User: An exposed phenylalanine on a helix marks this site on a bacterial polymerase beta nucleotidyltransferase domain-containing protein. How does my 67-residue minibinder meet it?

Target: MMDYVIAWKDRIRGDEEKRVKLFQEAMDAAIHAAQILVDEFGASKVYLFGSLLNIDDFTIHSDVDIAVEGLKVELYFKALNHIWAILPRGVGIDLVPLEDAGESLKAKIFEIGAILYEKRLAYP

Starting binder: SMFEHLWRKFQSLAARGDKEHYARVMRRLVEAFRGYLEENAEEITETEREVLRRAEEVLRMKEAALA

Modelled complex:
């Protein structure tokens, strides 16, 4: 009885530790992806939305959900290919051009999303 | 493939919104994907070409439904 309870608790702790580590890796990848989009592909601003906003919503099956403002549509798949190379194993990407998002998604991003990175303004 | 997975996500998002808006968005993305494949022709797999053909077919059907 006691040995089974201890083994069960150890497994639950291990699974939670793996989930938290993957969340941190996914957040790091999201920030890196935002930098790539702005610095290498000319985007103006990148937002985080979805399950990475709150660790309690994150699972080991979650995607990185990011919206991008100012990415030229002809660059979308090239940018996506570069971002996909930096994702943790088993973590996918949902890259959404903000200009093409539906109104309900835009409202959600503006209300509860987080800015990950944005283009610096030129000095006057 | 990565492109098939992401294309399915775009179709799901398009199905939830204004159908004319999402058909125009899908056309722009399909055209961008074609341009990407043309720029990278020597690196493109048959799977990726099949994804493009299926995306073009889905787009054609969506546009016909709006006519």
């Amino acid at each position: 009885m006691m040995d089974y309870v201890i083994a069960w608790k150890d497994r639950i702790r291990g699974d939670e530790e793996k989930r938290v580590k993957l969340f941190q890796e996914a957040m790091d990848a999201a920030i890196h992806a935002a930098q790539i989009l702005v610095d290498e592909f000319g985007a103006s601003k990148v937002y985080l939305f979805g399950s990475l906003l709150n660790i309690d919503d994150f699972t080991i099956h979650s995607d990185v959900d990011i919206a991008v403002e100012g990415l030229k549509v002809e660059l979308y798949f090239k940018a996506l290919n570069h971002i996909w190379a930096i994702l943790p194993r088993g973590v996918g990407i949902d890259l959404v051009p903000l200009e093409d998002a539906g109104e309900s998604l835009k409202a959600k991003i503006f209300e509860i999303g987080a800015i990950l990175y944005e283009k610096r303004l030129a000095y006057p | 493939s990565m492109f098939e997975h992401l294309w399915r996500k775009f179709q799901s998002l398009a199905a939830r919104g204004d159908k004319e808006h999402y058909a125009r968005v899908m056309r722009r993305l399909v055209e961008a994907f074609r341009g990407y494949l043309e720029e990278n022709a020597e690196e493109i797999t048959e799977t990726e070409r099949e994804v493009l053909r299926r995306a073009e077919e889905v787009l054609r059907m969506k546009e016909a439904a709006l006519a």

Model: That ring is target F77, surrounded by F3 from binder helix 1 and A32, F33 and Y36 from helix 2. Nearby, binder H21, V25 and R28 gather around target D100. All structures and mutation effects here come from prediction, not measurement.

User: What does R28A/Y36D do?

Model: Binder R28 touches target V73 and forms a salt bridge with D100, while Y36 lies against target F77 and K78. Predicted binding is weaker, with no reliable placement of the binder. Losing an ion pair and a ring together probably costs too much.

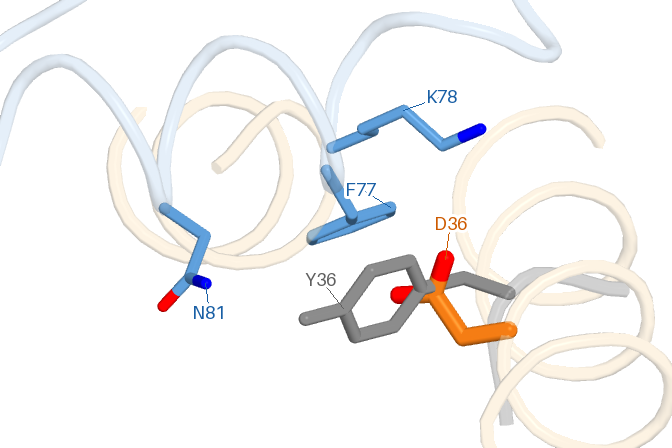
Y36D is overlaid on the earlier pose near target F77, K78 and N81, with the old side chain gray, the new orange and target residues blue. Throughout, dashed lines are the polar contacts of just the one model drawn; the discussion ignores those that don't recur across predictions.

User: And F3Y/Y36E?

Model: Both original rings contact target F77. This mutant comes out behind in the prediction, its position uncertain. Glutamate could in principle pair with target K78, but seems a poor cover for F77.

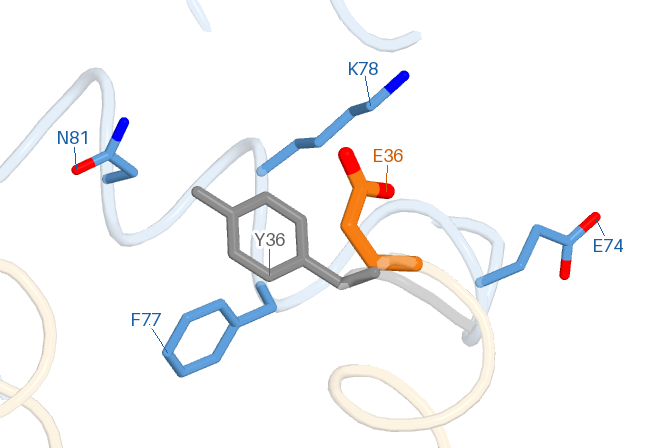
Y36E is shown with target E74, F77, K78 and N81.

User: How about H21K/Y36T?

Model: Binder H21 hydrogen-bonds to the backbone of target D100, and Y36 spans target F77 and K78. The pair is computed to be unfavorable, and no clear arrangement emerges. Lysine may miss histidine's bonding geometry, while threonine has little reach.

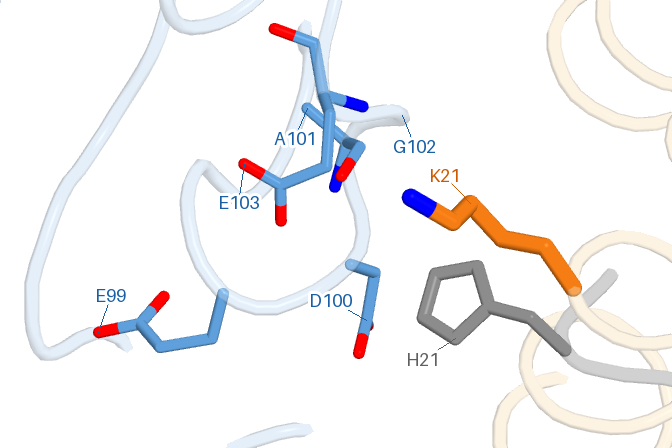
H21K is overlaid on the earlier pose beside target D100, A101 and G102.

User: What happens with V25E/F33S?

Model: Binder V25 rests on target D100, and F33 on target F77. The modelled interface deteriorates and cannot be defined reliably. Glutamate plausibly repels the aspartate, while serine gives up aromatic packing.

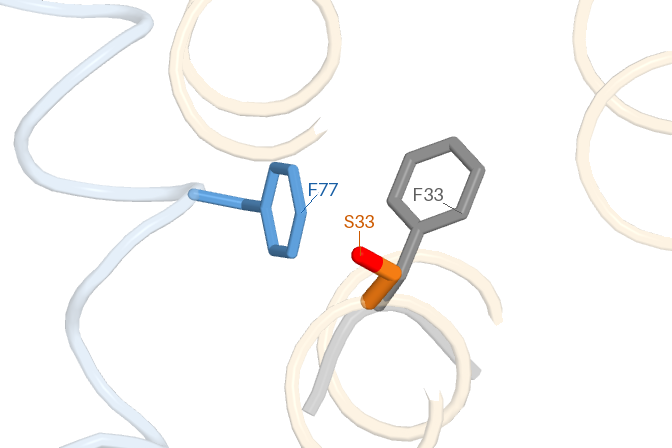
F33S is overlaid on the earlier pose next to target F77.

User: What about L13P/R28M?

Model: Binder L13, in helix 1, has no consistent target contact, whereas R28 pairs with target D100. The mutant is predicted to be deleterious, with no settled orientation. Proline may disrupt the helix, and methionine cannot form a salt bridge.

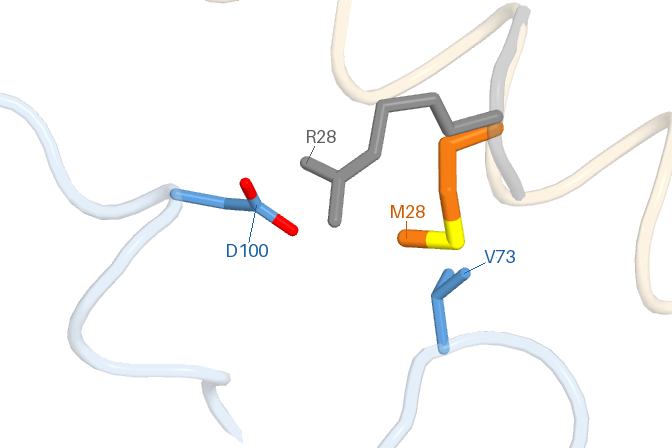
R28M is overlaid on the earlier pose near target V73 and D100.

User: And R28Y/F33S?

Model: These replace the arginine at target V73 and D100 and a ring at target F77. Predicted binding weakens, leaving the contacts unresolved. A ring at position 28 presumably cannot make up for the lost charge and packing.

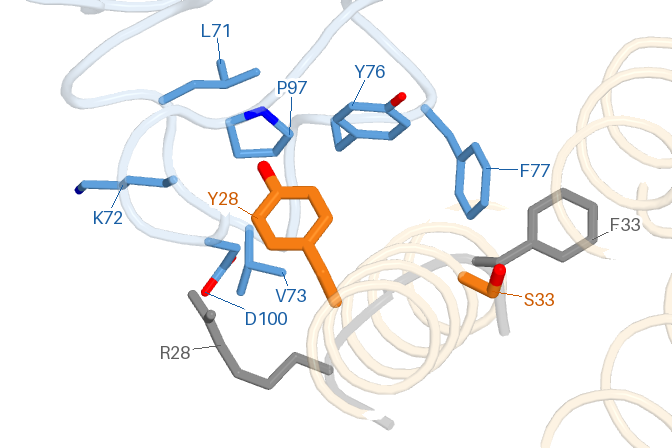
R28Y/F33S appears with target V73, Y76, F77 and D100.

User: How does F10E/V25S fare?

Model: Binder F10, in helix 1, makes no regular target contact here, and V25 touches target D100. The prediction puts this mutant behind, without a trustworthy pose. Two polar replacements might loosen the binder's own packing as well as the interface.

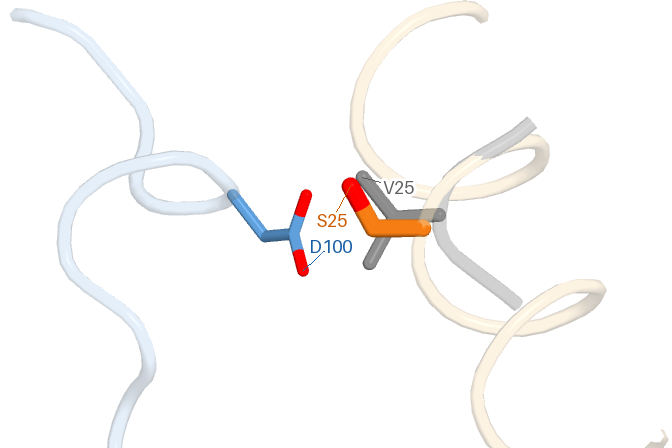
V25S is shown beside target D100.

User: What of M2F/Y22R?

Model: Binder M2 meets target N81 and W84, while Y22, in helix 2, has no persistent partner on the target. The combination is computed to be unfavorable, and its placement is unclear. A rigid ring may fit less easily than flexible methionine. The starting sequence remains the working design.

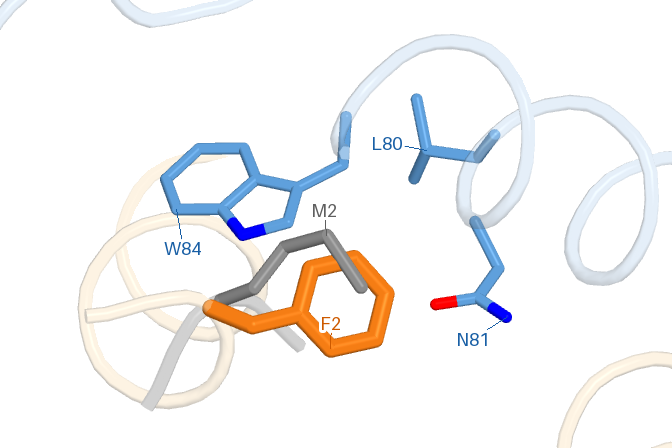
M2F appears with target L80, N81 and W84.

User: And L6I/F33Y?

Model: Binder L6, in helix 1, touches target L80, and F33 touches target F77. Predicted binding is far stronger, so this becomes the working design. I6 reaches both F77 and L80, while Y33 stays on F77. Binder H5, K9 and F10 gain contacts with target W84, Y76 and F77, respectively. Helix 1 seems to seat more snugly, though neither mutation can be credited alone.

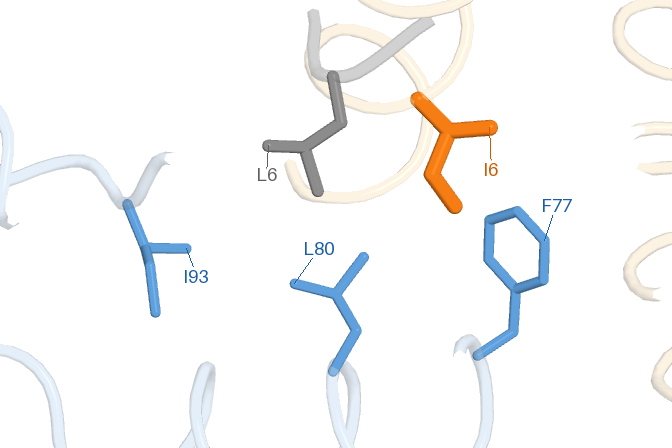
L6I is shown with target F77, L80 and I93.

User: What does I6M/Y33M do?

Model: Both current residues contact target F77, and I6 also meets target L80. The modelled interface deteriorates sharply. The binder shifts: M6 keeps only L80, M33 has no stable contact, F10 leaves target F77, and H21 loses its hydrogen bond. Binder M2 and H5 find new contacts, evidently without compensating. Shape appears to matter here beyond hydrophobicity.

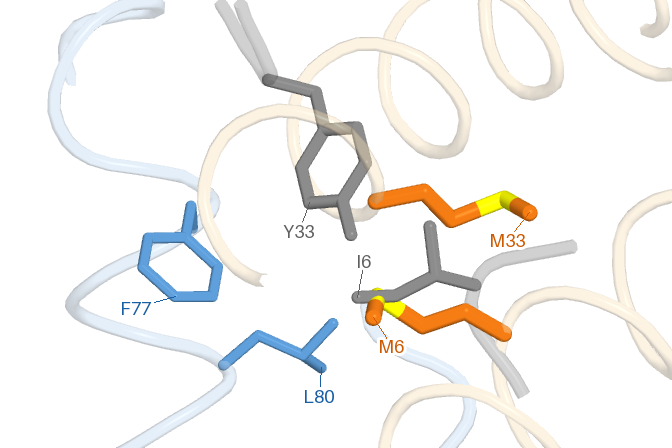
I6M/Y33M appears beside target F77 and L80.

User: How about R28Y/Y36R?

Model: Binder R28 pairs with target D100, and Y36 covers target F77 and K78. The swap comes out far behind in the prediction, with no dependable geometry. It removes a charge that complements D100 and may introduce repulsion at K78.

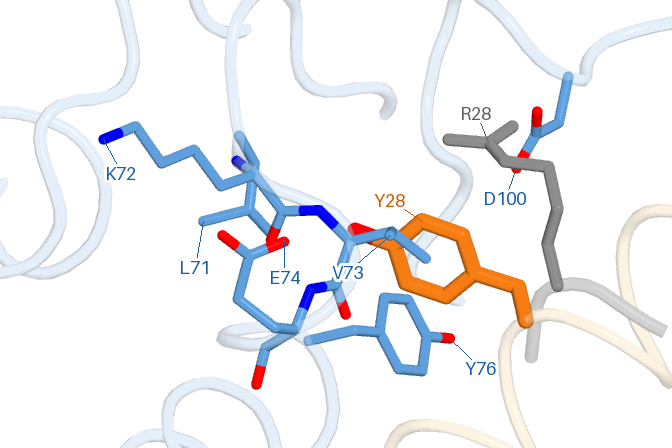
R28Y is overlaid on the earlier pose near target V73, Y76 and D100.

User: And H21R/Y36I?

Model: The histidine bonds to target D100's backbone, and the tyrosine lies on target F77 and K78. Predicted binding is much weaker, and the binder finds no definite seat. Arginine's charge may be no substitute for that bond, nor isoleucine for a broad ring.

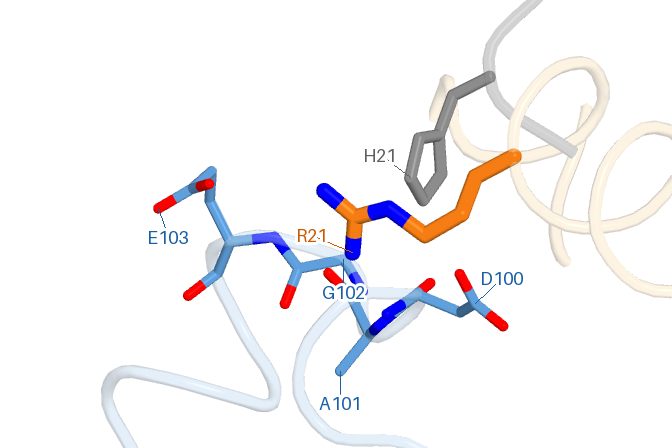
H21R is overlaid on the earlier pose beside target D100, A101 and G102.

User: What happens with K9I/A15R?

Model: In binder helix 1, K9 leans on target Y76, while A15 has no steady partner. The pair is predicted to be beneficial and joins the working design. I9 only grazes target Y76 and L80, R15 makes no lasting contact, and binder H5 gains packing against target I93. Helix 1 may settle differently, but the contacts do not clearly explain the gain.

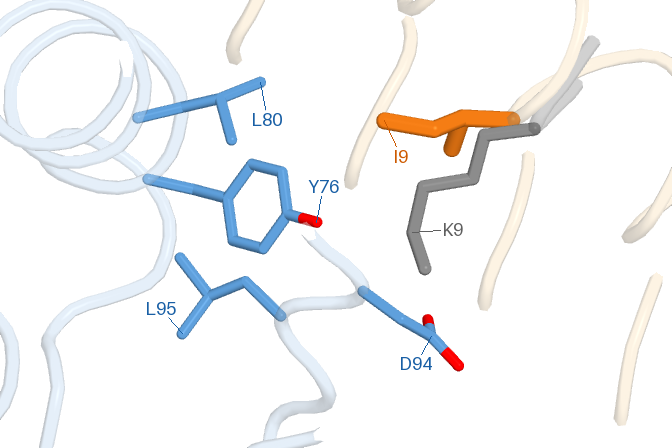
K9I is shown with target Y76, L80, D94 and L95.

User: What about V25R/Y33M?

Model: Binder V25 touches target D100, and Y33 touches target F77. This mutant is computed to be unfavorable. In a shifted pose, R25 forms a salt bridge with target D94 and contacts V96 and D100, but binder M33, I6 and F10 are all off target F77. That loss probably outweighs the new ion pair.

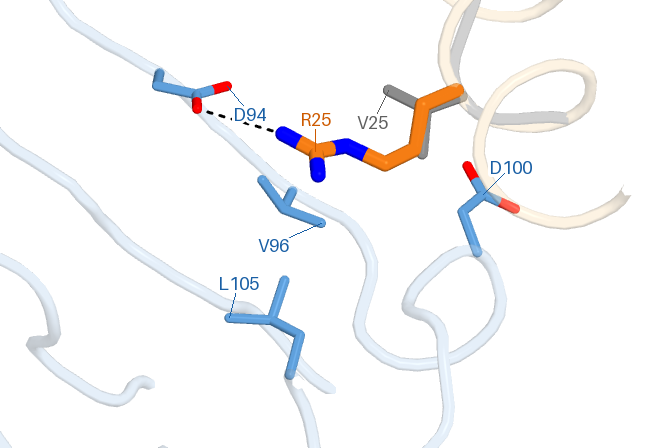
V25R appears near target D94, V96 and D100, with the earlier binder overlaid on the new pose.

User: How does I9V/L29V fare?

Model: Binder I9 brushes target Y76 and L80, while L29, in helix 2, sits against target Y76 and F77. Predicted binding becomes far weaker, with no reliable contacts to read. Valine may be too short to reach those rings, and it favors helices less than leucine does.

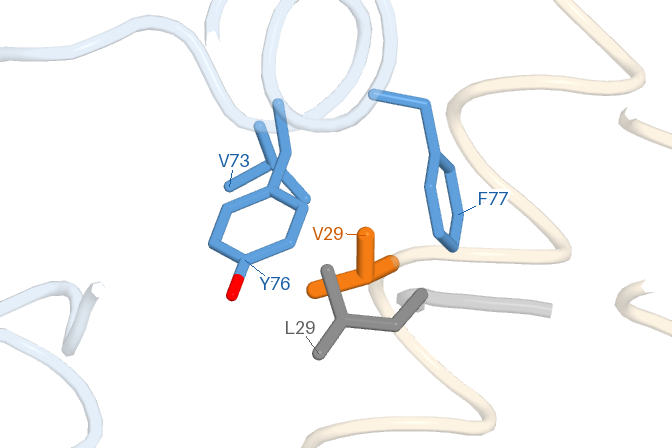
L29V is shown with target V73, Y76 and F77.

User: And M2G/Y36H?

Model: Binder M2 now touches target L80, N81 and W84, and Y36 still covers target F77 and K78. The mutations are predicted to be strongly deleterious, leaving the pose uncertain. Glycine removes a side chain and histidine is smaller and more polar than tyrosine, so both patches likely lose cover.

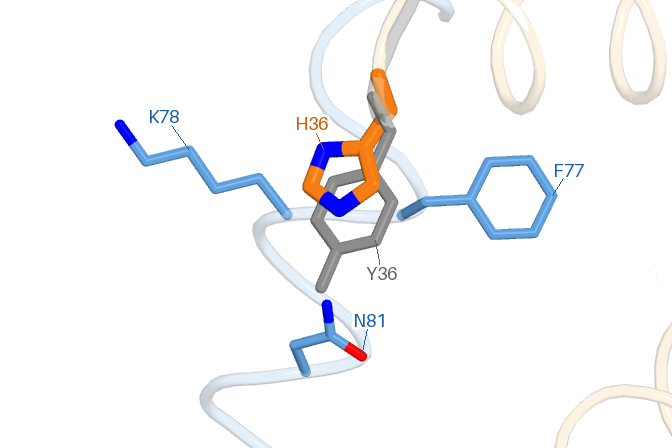
Y36H appears beside target F77, K78 and N81.

User: What does R28N/Y33A do?

Model: Binder R28 engages target V73 and D100, and Y33 engages target F77. The modelled interface deteriorates greatly and has no clear arrangement. Short, neutral asparagine cannot keep the salt bridge, and alanine probably leaves a gap.

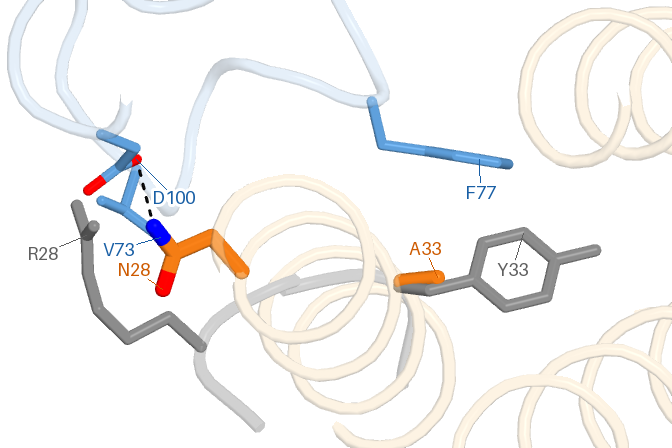
R28N/Y33A is shown with target V73, F77 and D100.

User: How about F10L/H21S?

Model: Binder F10 rests against target F77, and H21 bonds to target D100's backbone. This mutant falls far behind in the prediction, without a convincing placement. Both replacements may lack the reach to keep those contacts.

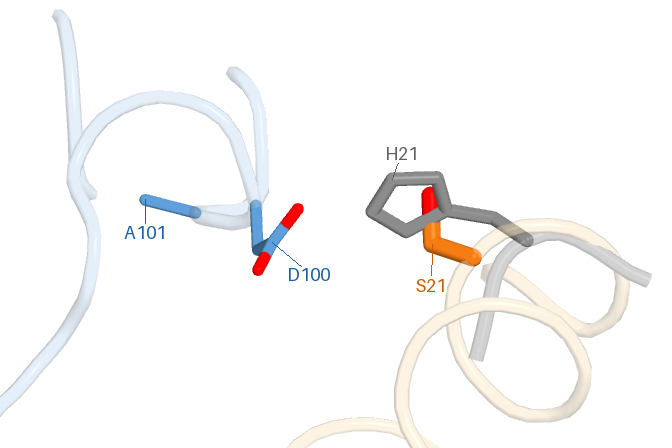
H21S is overlaid on the earlier pose near target D100 and A101.

User: Which design is best overall, and what does this target want?

Model: The best carries L6I/K9I/A15R/F33Y, with a confidently modelled interface and far stronger predicted binding than the start.

Final binder: SMFEHIWRIFQSLARRGDKEHYARVMRRLVEAYRGYLEENAEEITETEREVLRRAEEVLRMKEAALA

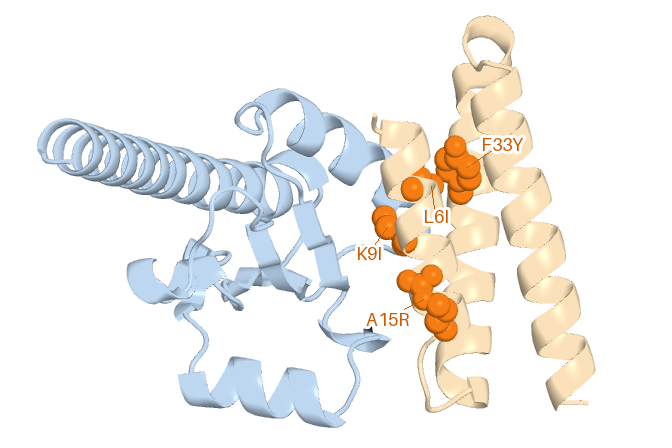
The final complex shows the target in pale blue and the binder in pale orange, with side chains changed from the start as orange spheres.

The predictions favor a close hydrophobic fit around target F77, built from binder I6, L29 and A32 and the rings of F10, Y33 and Y36. Binder M2 and H5 extend it across target L80 and W84, with H5 also hydrogen-bonding to the backbone of target I93. At target D100, they favor histidine at binder position 21 for the backbone bond, compact valine at 25 and arginine at 28 for the salt bridge. Binder Y22 adds a hydrogen bond to the backbone of target G102.

They disfavor removing the rings around F77, shortening L29, neutralizing R28, replacing H21 or putting proline in helix 1. Because the mutations come in pairs, each single-position preference remains an inference.